Substitutions in a nanobody designed against a YgiT-type zinc finger protein

The target was a YgiT-type zinc finger domain-containing protein from Eubacteriales: MLCMECGAKAEKGFTTDVTDLGSCLVIVRNVPCYKCTECNEVIYTGDVVKHLENIVEQAKKVMQEISIIDYSKVA

The starting binder was a nanobody, numbered sequentially along its chain: QLQLVESGGGLVQAGGSLRLSCTASGSANSMGWFRQGPGKEREFVAVIMWKSGSTYYVDSVKGRFTISRDNAKNTLYLQMNSLKSEDTAVYYCAAFTPGDSITSAYWGKGTRVTVSS

Folding the sequences together gives this model.
């Protein structure tokens, strides 16, 4: 995959994603991504974005100040 | 755009201590430290909720690392004591602000910490 920012090769990997909902900080581990080898931009596929949005939405219901969730362990 | 500048990394012997600093160009809802070790994904280390002062740590660093802040300087600190070789990583400062979408974090460029045995 090519990086949209600089055009260099982006390689498959994993990262930690963080979303701040105001009242809750949602930290999602083991998120599949592509990382640019030159500028270190992180690129998610559309399917990954959809799953992250679902994880974040479910985390809102728990009503905790911080949630730490493993991407691979959520259906 | 929020800019984050880390400092304080270096080479230290196991059992030693380091203090990391991160200066922010503006305010955030919370700030924290993450790290990426060789061949590993970026992992959560510690976070402080800026207004309340509440802190949270990953289990592996509890009792050894202390996150703190200086509001007047917009500066975040990580005091790292009793360092172990598994603490070797690039440490990233992060700042979080509320948004309507996922991925609402600002990241620093990182500071390298190497713990030698």
């Amino acid at each position: 995959m090519l990086c949209m920012e600089c055009g260099a090769k982006a390689e498959k990997g994993f990262t930690t994603d963080v979303t701040d909902l105001g009242s809750c900080l949602v930290i999602v581990r083991n998120v599949p991504c592509y990382k640019c080898t030159e500028c270190n931009e992180v690129i998610y596929t559309g399917d990954v974005v959809k799953h992250l949005e679902n994880i974040v939405e479910q985390a809102k219901k728990v009503m905790q100040e911080i949630s730490i969730i493993d991407y691979s362990k959520v259906a | 755009q929020l800019q984050l500048v880390e400092s304080g990394g270096g080479l230290v012997q196991a059992g030693g201590s380091l203090r990391l600093s991160c200066t922010a160009s503006g305010s955030a809802n919370s700030m924290g430290w993450f790290r990426q070790g060789p061949g590993k994904e970026r992992e959560f280390v510690a976070v402080i909720m800026w207004k309340s002062g509440s802190t949270y740590y990953v289990d592996s660093v509890k009792g050894r690392f202390t996150i703190s802040r200086d509001n007047a300087k917009n500066t975040l600190y990580l005091q790292m004591n009793s360092l172990k070789s598994e603490d070797t990583a690039v440490y990233y400062c992060a700042a979080f602000t509320p948004g309507d979408s996922i991925t609402s974090a600002y990241w620093g460029k990182g500071t390298r910490v190497t713990v030698s045995s």

All structures were computed rather than measured, so every effect on binding is a prediction.

Binding after Thr97 to Pro in the binder was predicted to be about the same. Threonine and proline both only grazed target Asp20, so there was little direct contact to lose. The binder shifted, gaining hydrogen bonds from its Ser30 to target Asp20 and losing contacts with target Val18 and Asn30. The starting design remained the parent sequence.

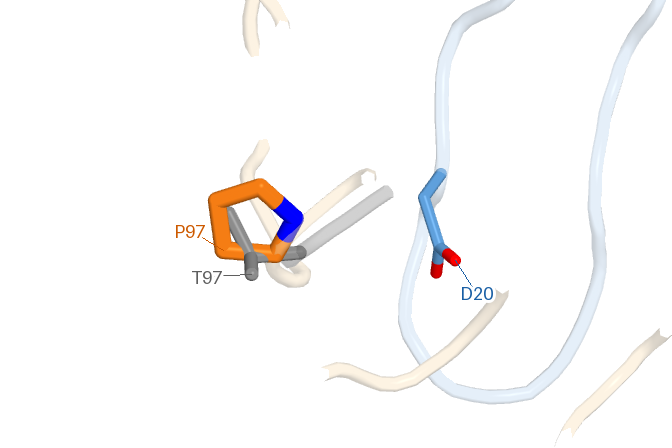
Thr97 to Pro beside target Asp20, with the old side chain in gray, the new one in orange and the target in blue. Here and below, any dashes link polar atoms that lie close in one sampled model; the text counts only contacts that most of the models share.

There was reason to expect that Asp100 to Gly with Ser104 to Gly made binding neither stronger nor weaker. Ser104 had hydrogen-bonded to the backbone of target Val18 and Asp20, whereas Gly104 made no lasting contact. Gly100, unlike the aspartate, formed a backbone hydrogen bond with target Asp20, which may have offset the loss. Neither substitution was kept.

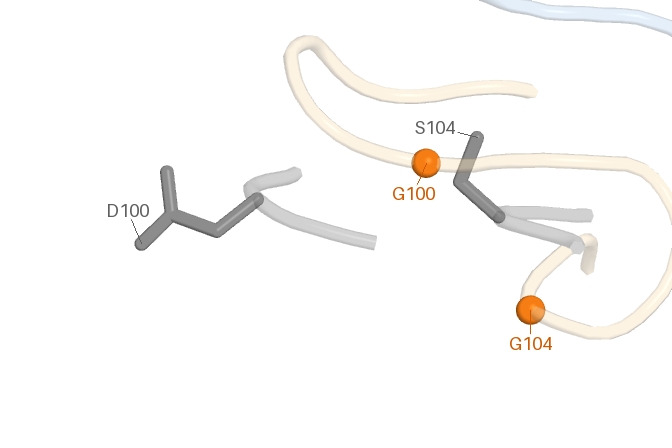
Asp100 to Gly and Ser104 to Gly, with the old binder superimposed on the new pose.

Following Ser54 to Asp and Gly99 to Asp, predicted binding was reduced. Ser54 had lightly touched target Glu65, and Gly99 had shared a backbone hydrogen bond with target Asp20. The mutant could not be placed reliably on the target and was dropped. Each new carboxylate would have lain near an acidic target residue, making repulsion plausible at either site.

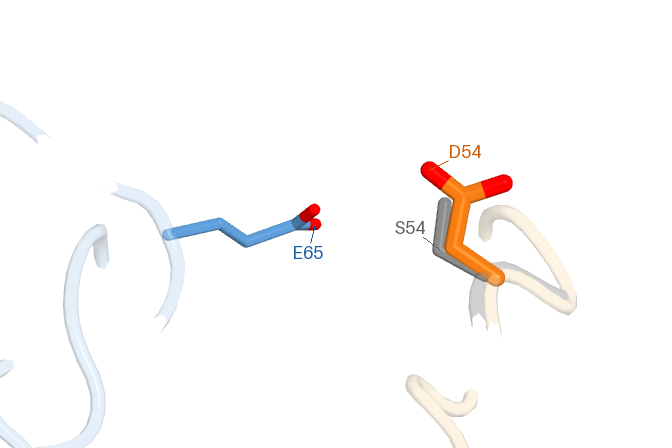
Ser54 to Asp near target Glu65, with the mutant superimposed on the earlier pose.

Ser30 to Arg with Phe96 to Lys left the nanobody a much weaker binder in the prediction. Phe96 had rested against target Val18, Asp20 and Leu25, while Ser30 had only brushed the latter two. No dependable binding mode emerged, and the pair was discarded. Putting a charge where an aromatic ring had covered nonpolar side chains was probably costly, although the bulk of Arg30 may have contributed.

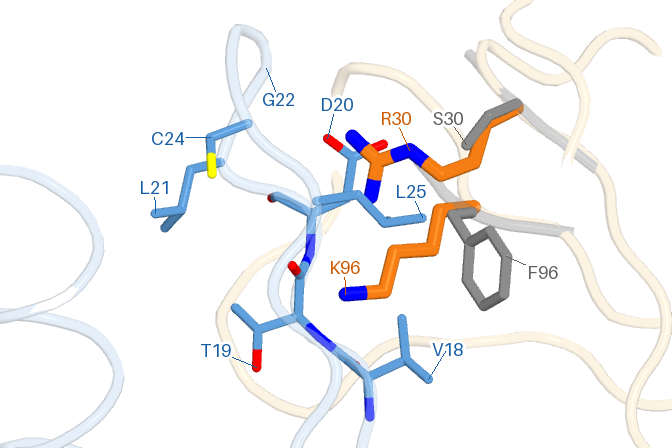
Ser30 to Arg and Phe96 to Lys, overlaid on the earlier pose near target Val18, Asp20 and Leu25.

Modelled binding after Pro98 to Tyr and Ile102 to Phe was essentially unchanged. Tyr98 kept the proline's contacts with target Asp20 and Gly22 and also reached Leu21. Ile102 had lain against target Val49 and Leu52, but Phe102 found no stable partner as the binder moved. Gains and losses appeared to balance, and the parent sequence was retained.

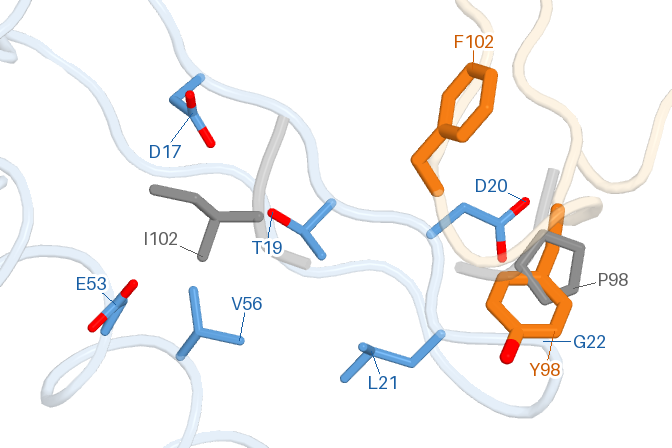
Pro98 to Tyr and Ile102 to Phe, with target residues including Asp20, Leu21 and Gly22.

Met49 to Lys together with Thr97 to Leu was expected to make binding stronger. Met49 had scarcely reached target Glu65, whereas Lys49 hydrogen-bonded to the backbone of target Ser23 and lay along Leu25, Glu65 and Ile66. Lysine suits such a site because its hydrocarbon stem can cover nonpolar groups while its amine reaches a carbonyl. The pose shifted, and binder Ser30 engaged target Asp20 and Leu25. Leu97, like threonine, only grazed target Asp20, so the contacts pointed to Lys49, although neither substitution was tested alone. Both entered the parent sequence.

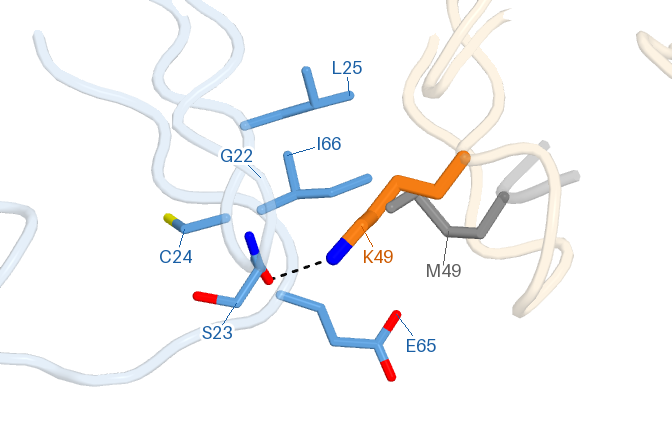
Met49 to Lys among target residues including Ser23, Leu25, Glu65 and Ile66.

Following Lys49 to Leu and Pro98 to His, computed binding was greatly reduced. Leu49 still touched target Leu25 and Glu65 but lost Ile66 and the hydrogen bond to Ser23. His98 added target Leu21 to the existing Gly22 contact, while the binder moved and its Asn29 and Ser30 lost hydrogen bonds. Removal of the lysine amine was a likely cause, though a cost from histidine could not be excluded. The mutant was set aside.

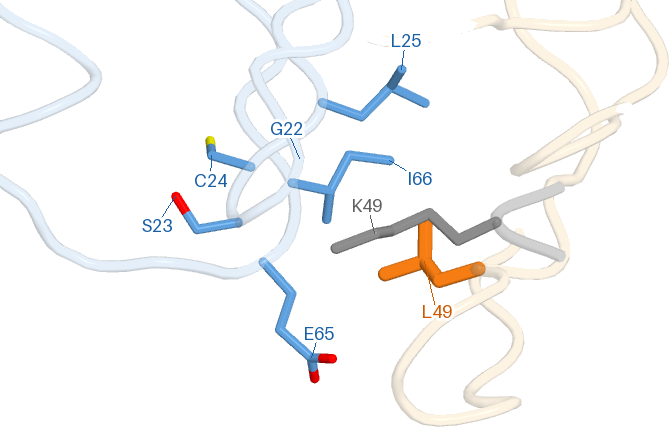
Lys49 to Leu with target residues including Ser23, Leu25, Glu65 and Ile66.

Asn29 to Trp was predicted to leave the nanobody a far weaker binder. Asn29 had hydrogen-bonded to target Asp20 and the backbone of Gly22, whereas Trp29 held no steady contact. Binder Lys49 also lost its bond to target Ser23. This single substitution suggested that the site favored a compact amide, whose hydrogen bonds a large indole could not reproduce. Asn29 was retained.

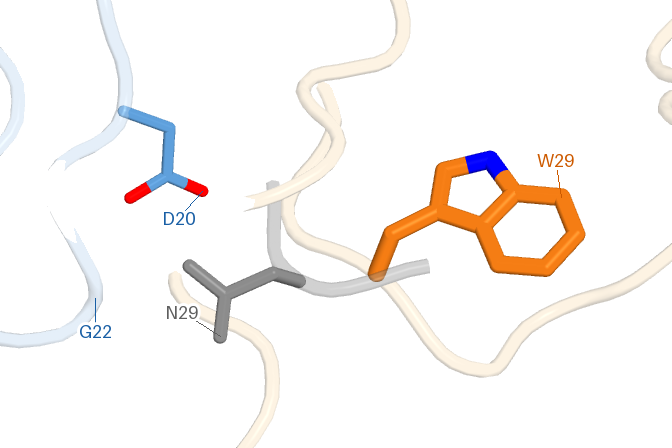
Asn29 to Trp beside target Asp20 and Gly22.

Binding after Leu97 to Arg and Ser101 to Lys was computed to be weaker. Arg97 remained marginal to target Asp20 and formed no salt bridge, while Lys101 loosened the contact that serine had made with target Thr19. In the shifted pose, binder Glu41 lost its salt bridge to target Lys35. Neither added charge appeared to find a firm partner, and neither was kept.

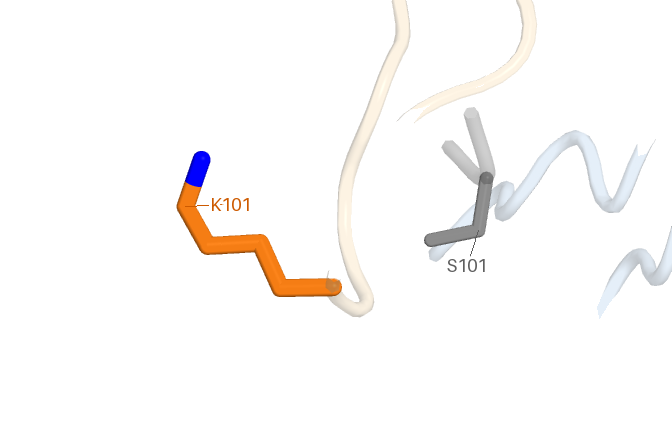
Ser101 to Lys, with the old binder superimposed on the new pose.

There was reason to expect that Ser101 to Asn made binding to the target stronger. Asn101 preserved the contact with target Thr19 and extended to Asp17, and binder Thr103 gained a contact with target Tyr44. The somewhat longer, still neutral side chain seemed to fit this polar surface more fully, although it showed no new hydrogen bond. This mutant became the parent sequence.

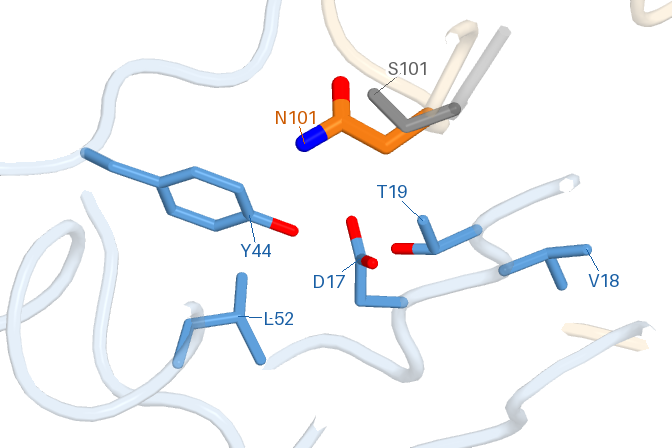
Ser101 to Asn with target residues including Asp17, Thr19 and Tyr44.

Following Asn29 to Glu and Val47 to Phe, predicted binding fell sharply. Asn29 had bonded to target Asp20 and Gly22, and Val47 had sat against target Leu25, but the mutant had no well-defined position on the target. Glutamate may have been repelled by Asp20, and phenylalanine may have crowded Leu25. The effects could not be separated, and both substitutions were dropped.

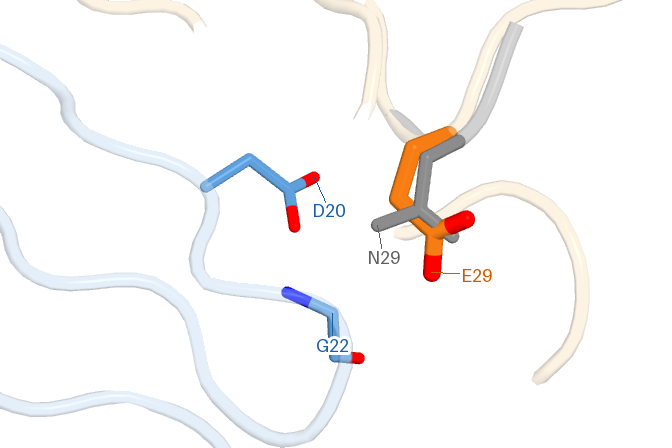
Asn29 to Glu near target Asp20 and Gly22.

Asn29 to Arg with Ser54 to Arg gave a much weaker binder in the model. Arg54 exchanged serine's hydrogen bond to target Glu65 and contact with Ile66 for a salt bridge to Glu65. Arg29 still touched target Asp20 but lost the hydrogen bonds to it and to Gly22. Complementary charge apparently could not replace the fit of the short polar residues, and the parent sequence stood.

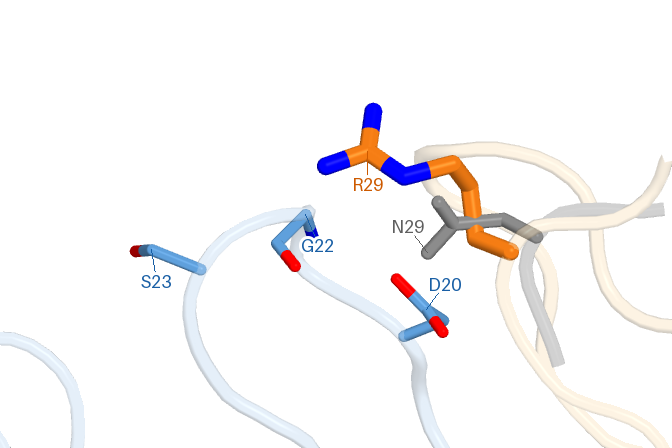
Asn29 to Arg beside target Asp20, Gly22 and Ser23.

Binding after Gly99 to Leu and Asn101 to His was predicted to be far weaker. Gly99 had made a backbone hydrogen bond with target Asp20, and Asn101 had contacted target Asp17 and Thr19. The mutant's placement was uncertain, and it was not kept. As with the earlier aspartate, a side chain at position 99 may have obstructed the loop's close approach, though His101 could also have been responsible.

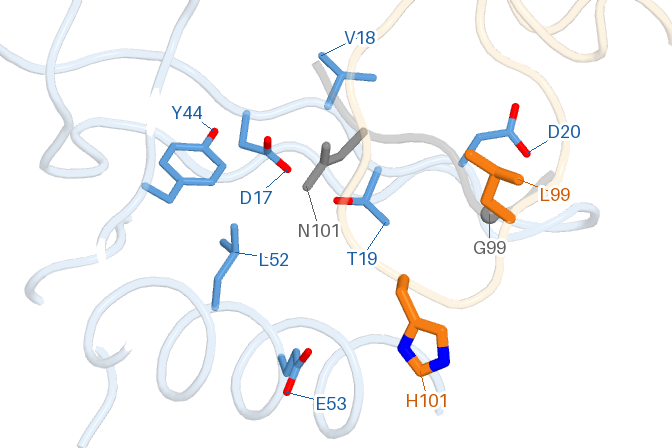
Gly99 to Leu and Asn101 to His, overlaid on the earlier pose near target Asp17, Thr19 and Asp20.

Lys49 to Arg with Ile102 to Val was expected to weaken binding. Arg49 formed a salt bridge with target Asp20 and bonded to the backbone of Gly22 instead of Ser23. In the parent sequence, Ile102 had nestled among target Thr15, Asp17, Val18, Val42 and Tyr44, with a backbone hydrogen bond to Val18. The shorter valine maintained none of this, which may have outweighed the new salt bridge. The pair was rejected.

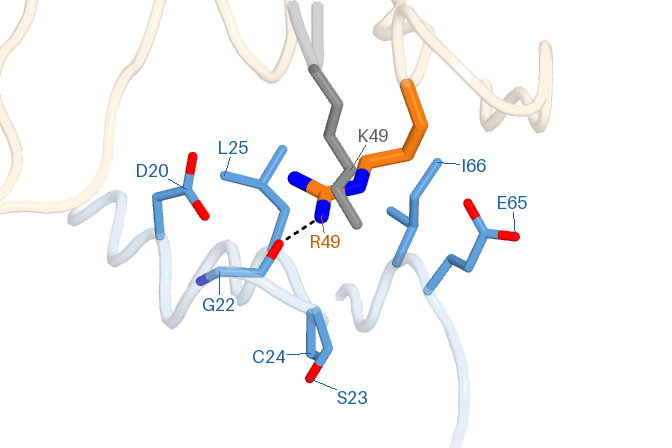
Lys49 to Arg with target residues including Asp20, Gly22, Leu25 and Ile66.

Following Lys49 to Arg and Asn101 to Ser, modelled binding was reduced. Arg49 paired with target Asp20 and bonded to the backbone of Gly22 and Ser23, but lacked lysine's contact with Glu65. Ser101 touched target Thr19 without reaching Asp17. Reversing the earlier gain at position 101 could have explained the decline, so arginine was not shown to be harmful in itself. The parent sequence was unchanged.

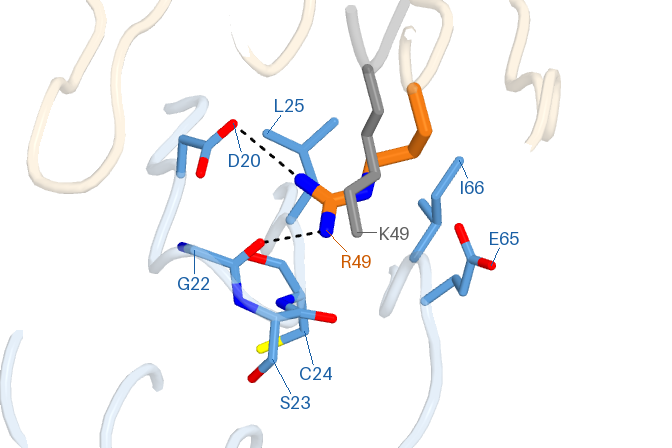
Lys49 to Arg near target residues including Asp20, Gly22, Ser23 and Glu65.

Tyr56 to Gln left the nanobody a far weaker binder by prediction. The tyrosine ring had covered target Ile27, Ile66 and Ile68, whereas glutamine reached only the latter two. Binder Gln36 and Arg42 also lost hydrogen bonds to target Asn40 and Lys35, respectively. Poorer coverage of the hydrophobic patch was a plausible cause, even though binder Phe44 now met target Ile27. The mutant was not adopted.

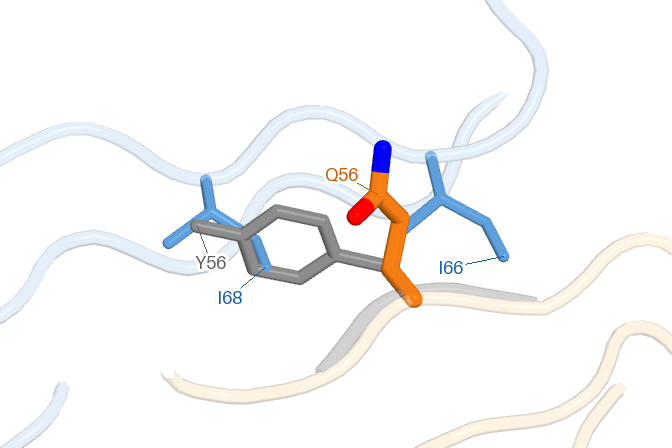
Tyr56 to Gln beside target Ile66 and Ile68, with the old binder superimposed on the new pose.

Computed binding after Asn29 to Tyr and Ile102 to Met was much weaker. Tyr29 leaned on target Gly22 without asparagine's hydrogen bonds. Met102 preserved the contacts with target Asp17 and Val18, including the backbone bond, but lost Thr15, Val42 and Tyr44. Either loss could have mattered, and neither substitution was carried forward.

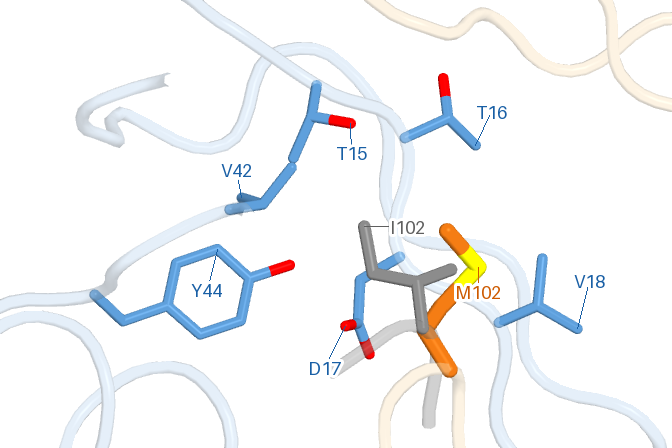
Ile102 to Met with target residues including Asp17, Val18, Val42 and Tyr44.

There was reason to expect that Tyr56 to Gln combined with Ser104 to Leu made binding stronger. Gln56 again touched target Ile66 and Ile68 without reaching Ile27. Because Tyr56 to Gln alone had been strongly unfavorable in the same parent sequence, the difference lay with Leu104. Yet neither serine nor leucine there held a steady target contact, so direct contacts did not explain the result. The binder shifted, bringing its Phe34 against target Thr16, and leucine may have acted indirectly through loop shape. Both substitutions entered the parent sequence.

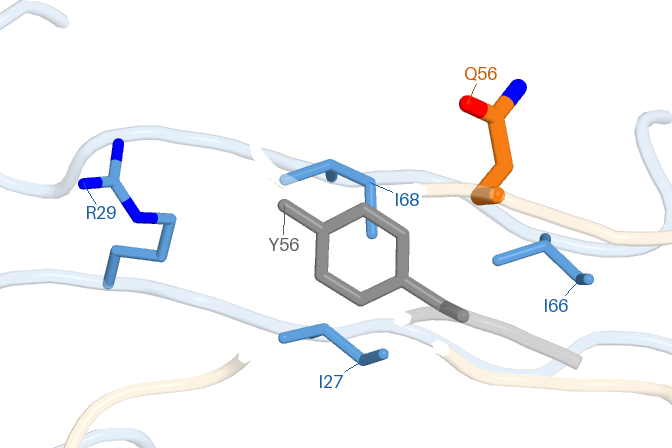
Tyr56 to Gln with target Ile27, Arg29, Ile66 and Ile68.

Following Asn29 to Lys and Ser52 to His, predicted binding was greatly reduced. Asn29 had hydrogen-bonded to target Asp20 and Gly22, and Ser52 to target Glu65. No reliable complex was obtained, perhaps because the larger side chains disrupted these close polar contacts. The mutant was discarded.

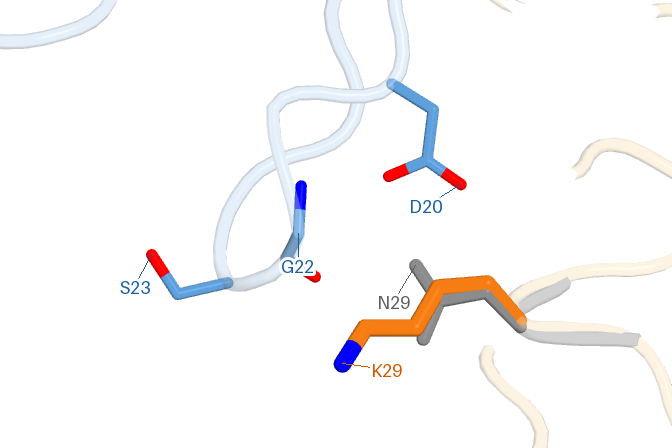
Asn29 to Lys near target Asp20, Gly22 and Ser23, with the mutant superimposed on the earlier pose.

The best design carried Met49 to Lys, Tyr56 to Gln, Thr97 to Leu, Ser101 to Asn and Ser104 to Leu. Its interface was modelled with confidence, and its predicted binding was far better than that of the starting design. Its sequence was: QLQLVESGGGLVQAGGSLRLSCTASGSANSMGWFRQGPGKEREFVAVIKWKSGSTQYVDSVKGRFTISRDNAKNTLYLQMNSLKSEDTAVYYCAAFLPGDNITLAYWGKGTRVTVSS

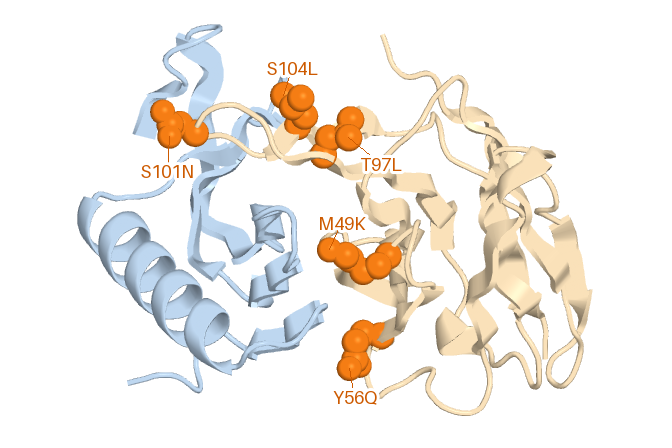
The final complex, with the target in pale blue, the binder in pale orange and the side chains that differ from the start as orange spheres.

Overall, the predictions favored a binder that offered well-placed hydrogen bonds to the target segment from Asp20 to Ser23. Binder Asn29 bridged target Asp20 and Gly22 with a short amide, Lys49 reached the backbone of target Gly22 and Ser23 with a long donor, and binder Pro98 and Thr103 also met Asp20. Small hydroxyl side chains at binder positions 52 and 54 engaged target Glu65. The target's strands called for nonpolar cover, supplied by binder Phe96 on Val18, Val47 on Leu25, Ile27 and Ile66, and Phe44 on Ile27 and Ile68. Binder Glu41 added a salt bridge to target Lys35. Asn101 and Leu104 were favored when introduced, although neither was a direct contact in the final complex.

The predictions disfavored every mutant that replaced Asn29, and accepted glutamine in place of Tyr56 only alongside Leu104. Less certainly, because the substitutions came in pairs, they argued against a side chain at position 99, a charge at 54 or 96, and a purely nonpolar residue at 49. New salt bridges were not enough to improve predicted binding when existing hydrogen bonds or packing were lost.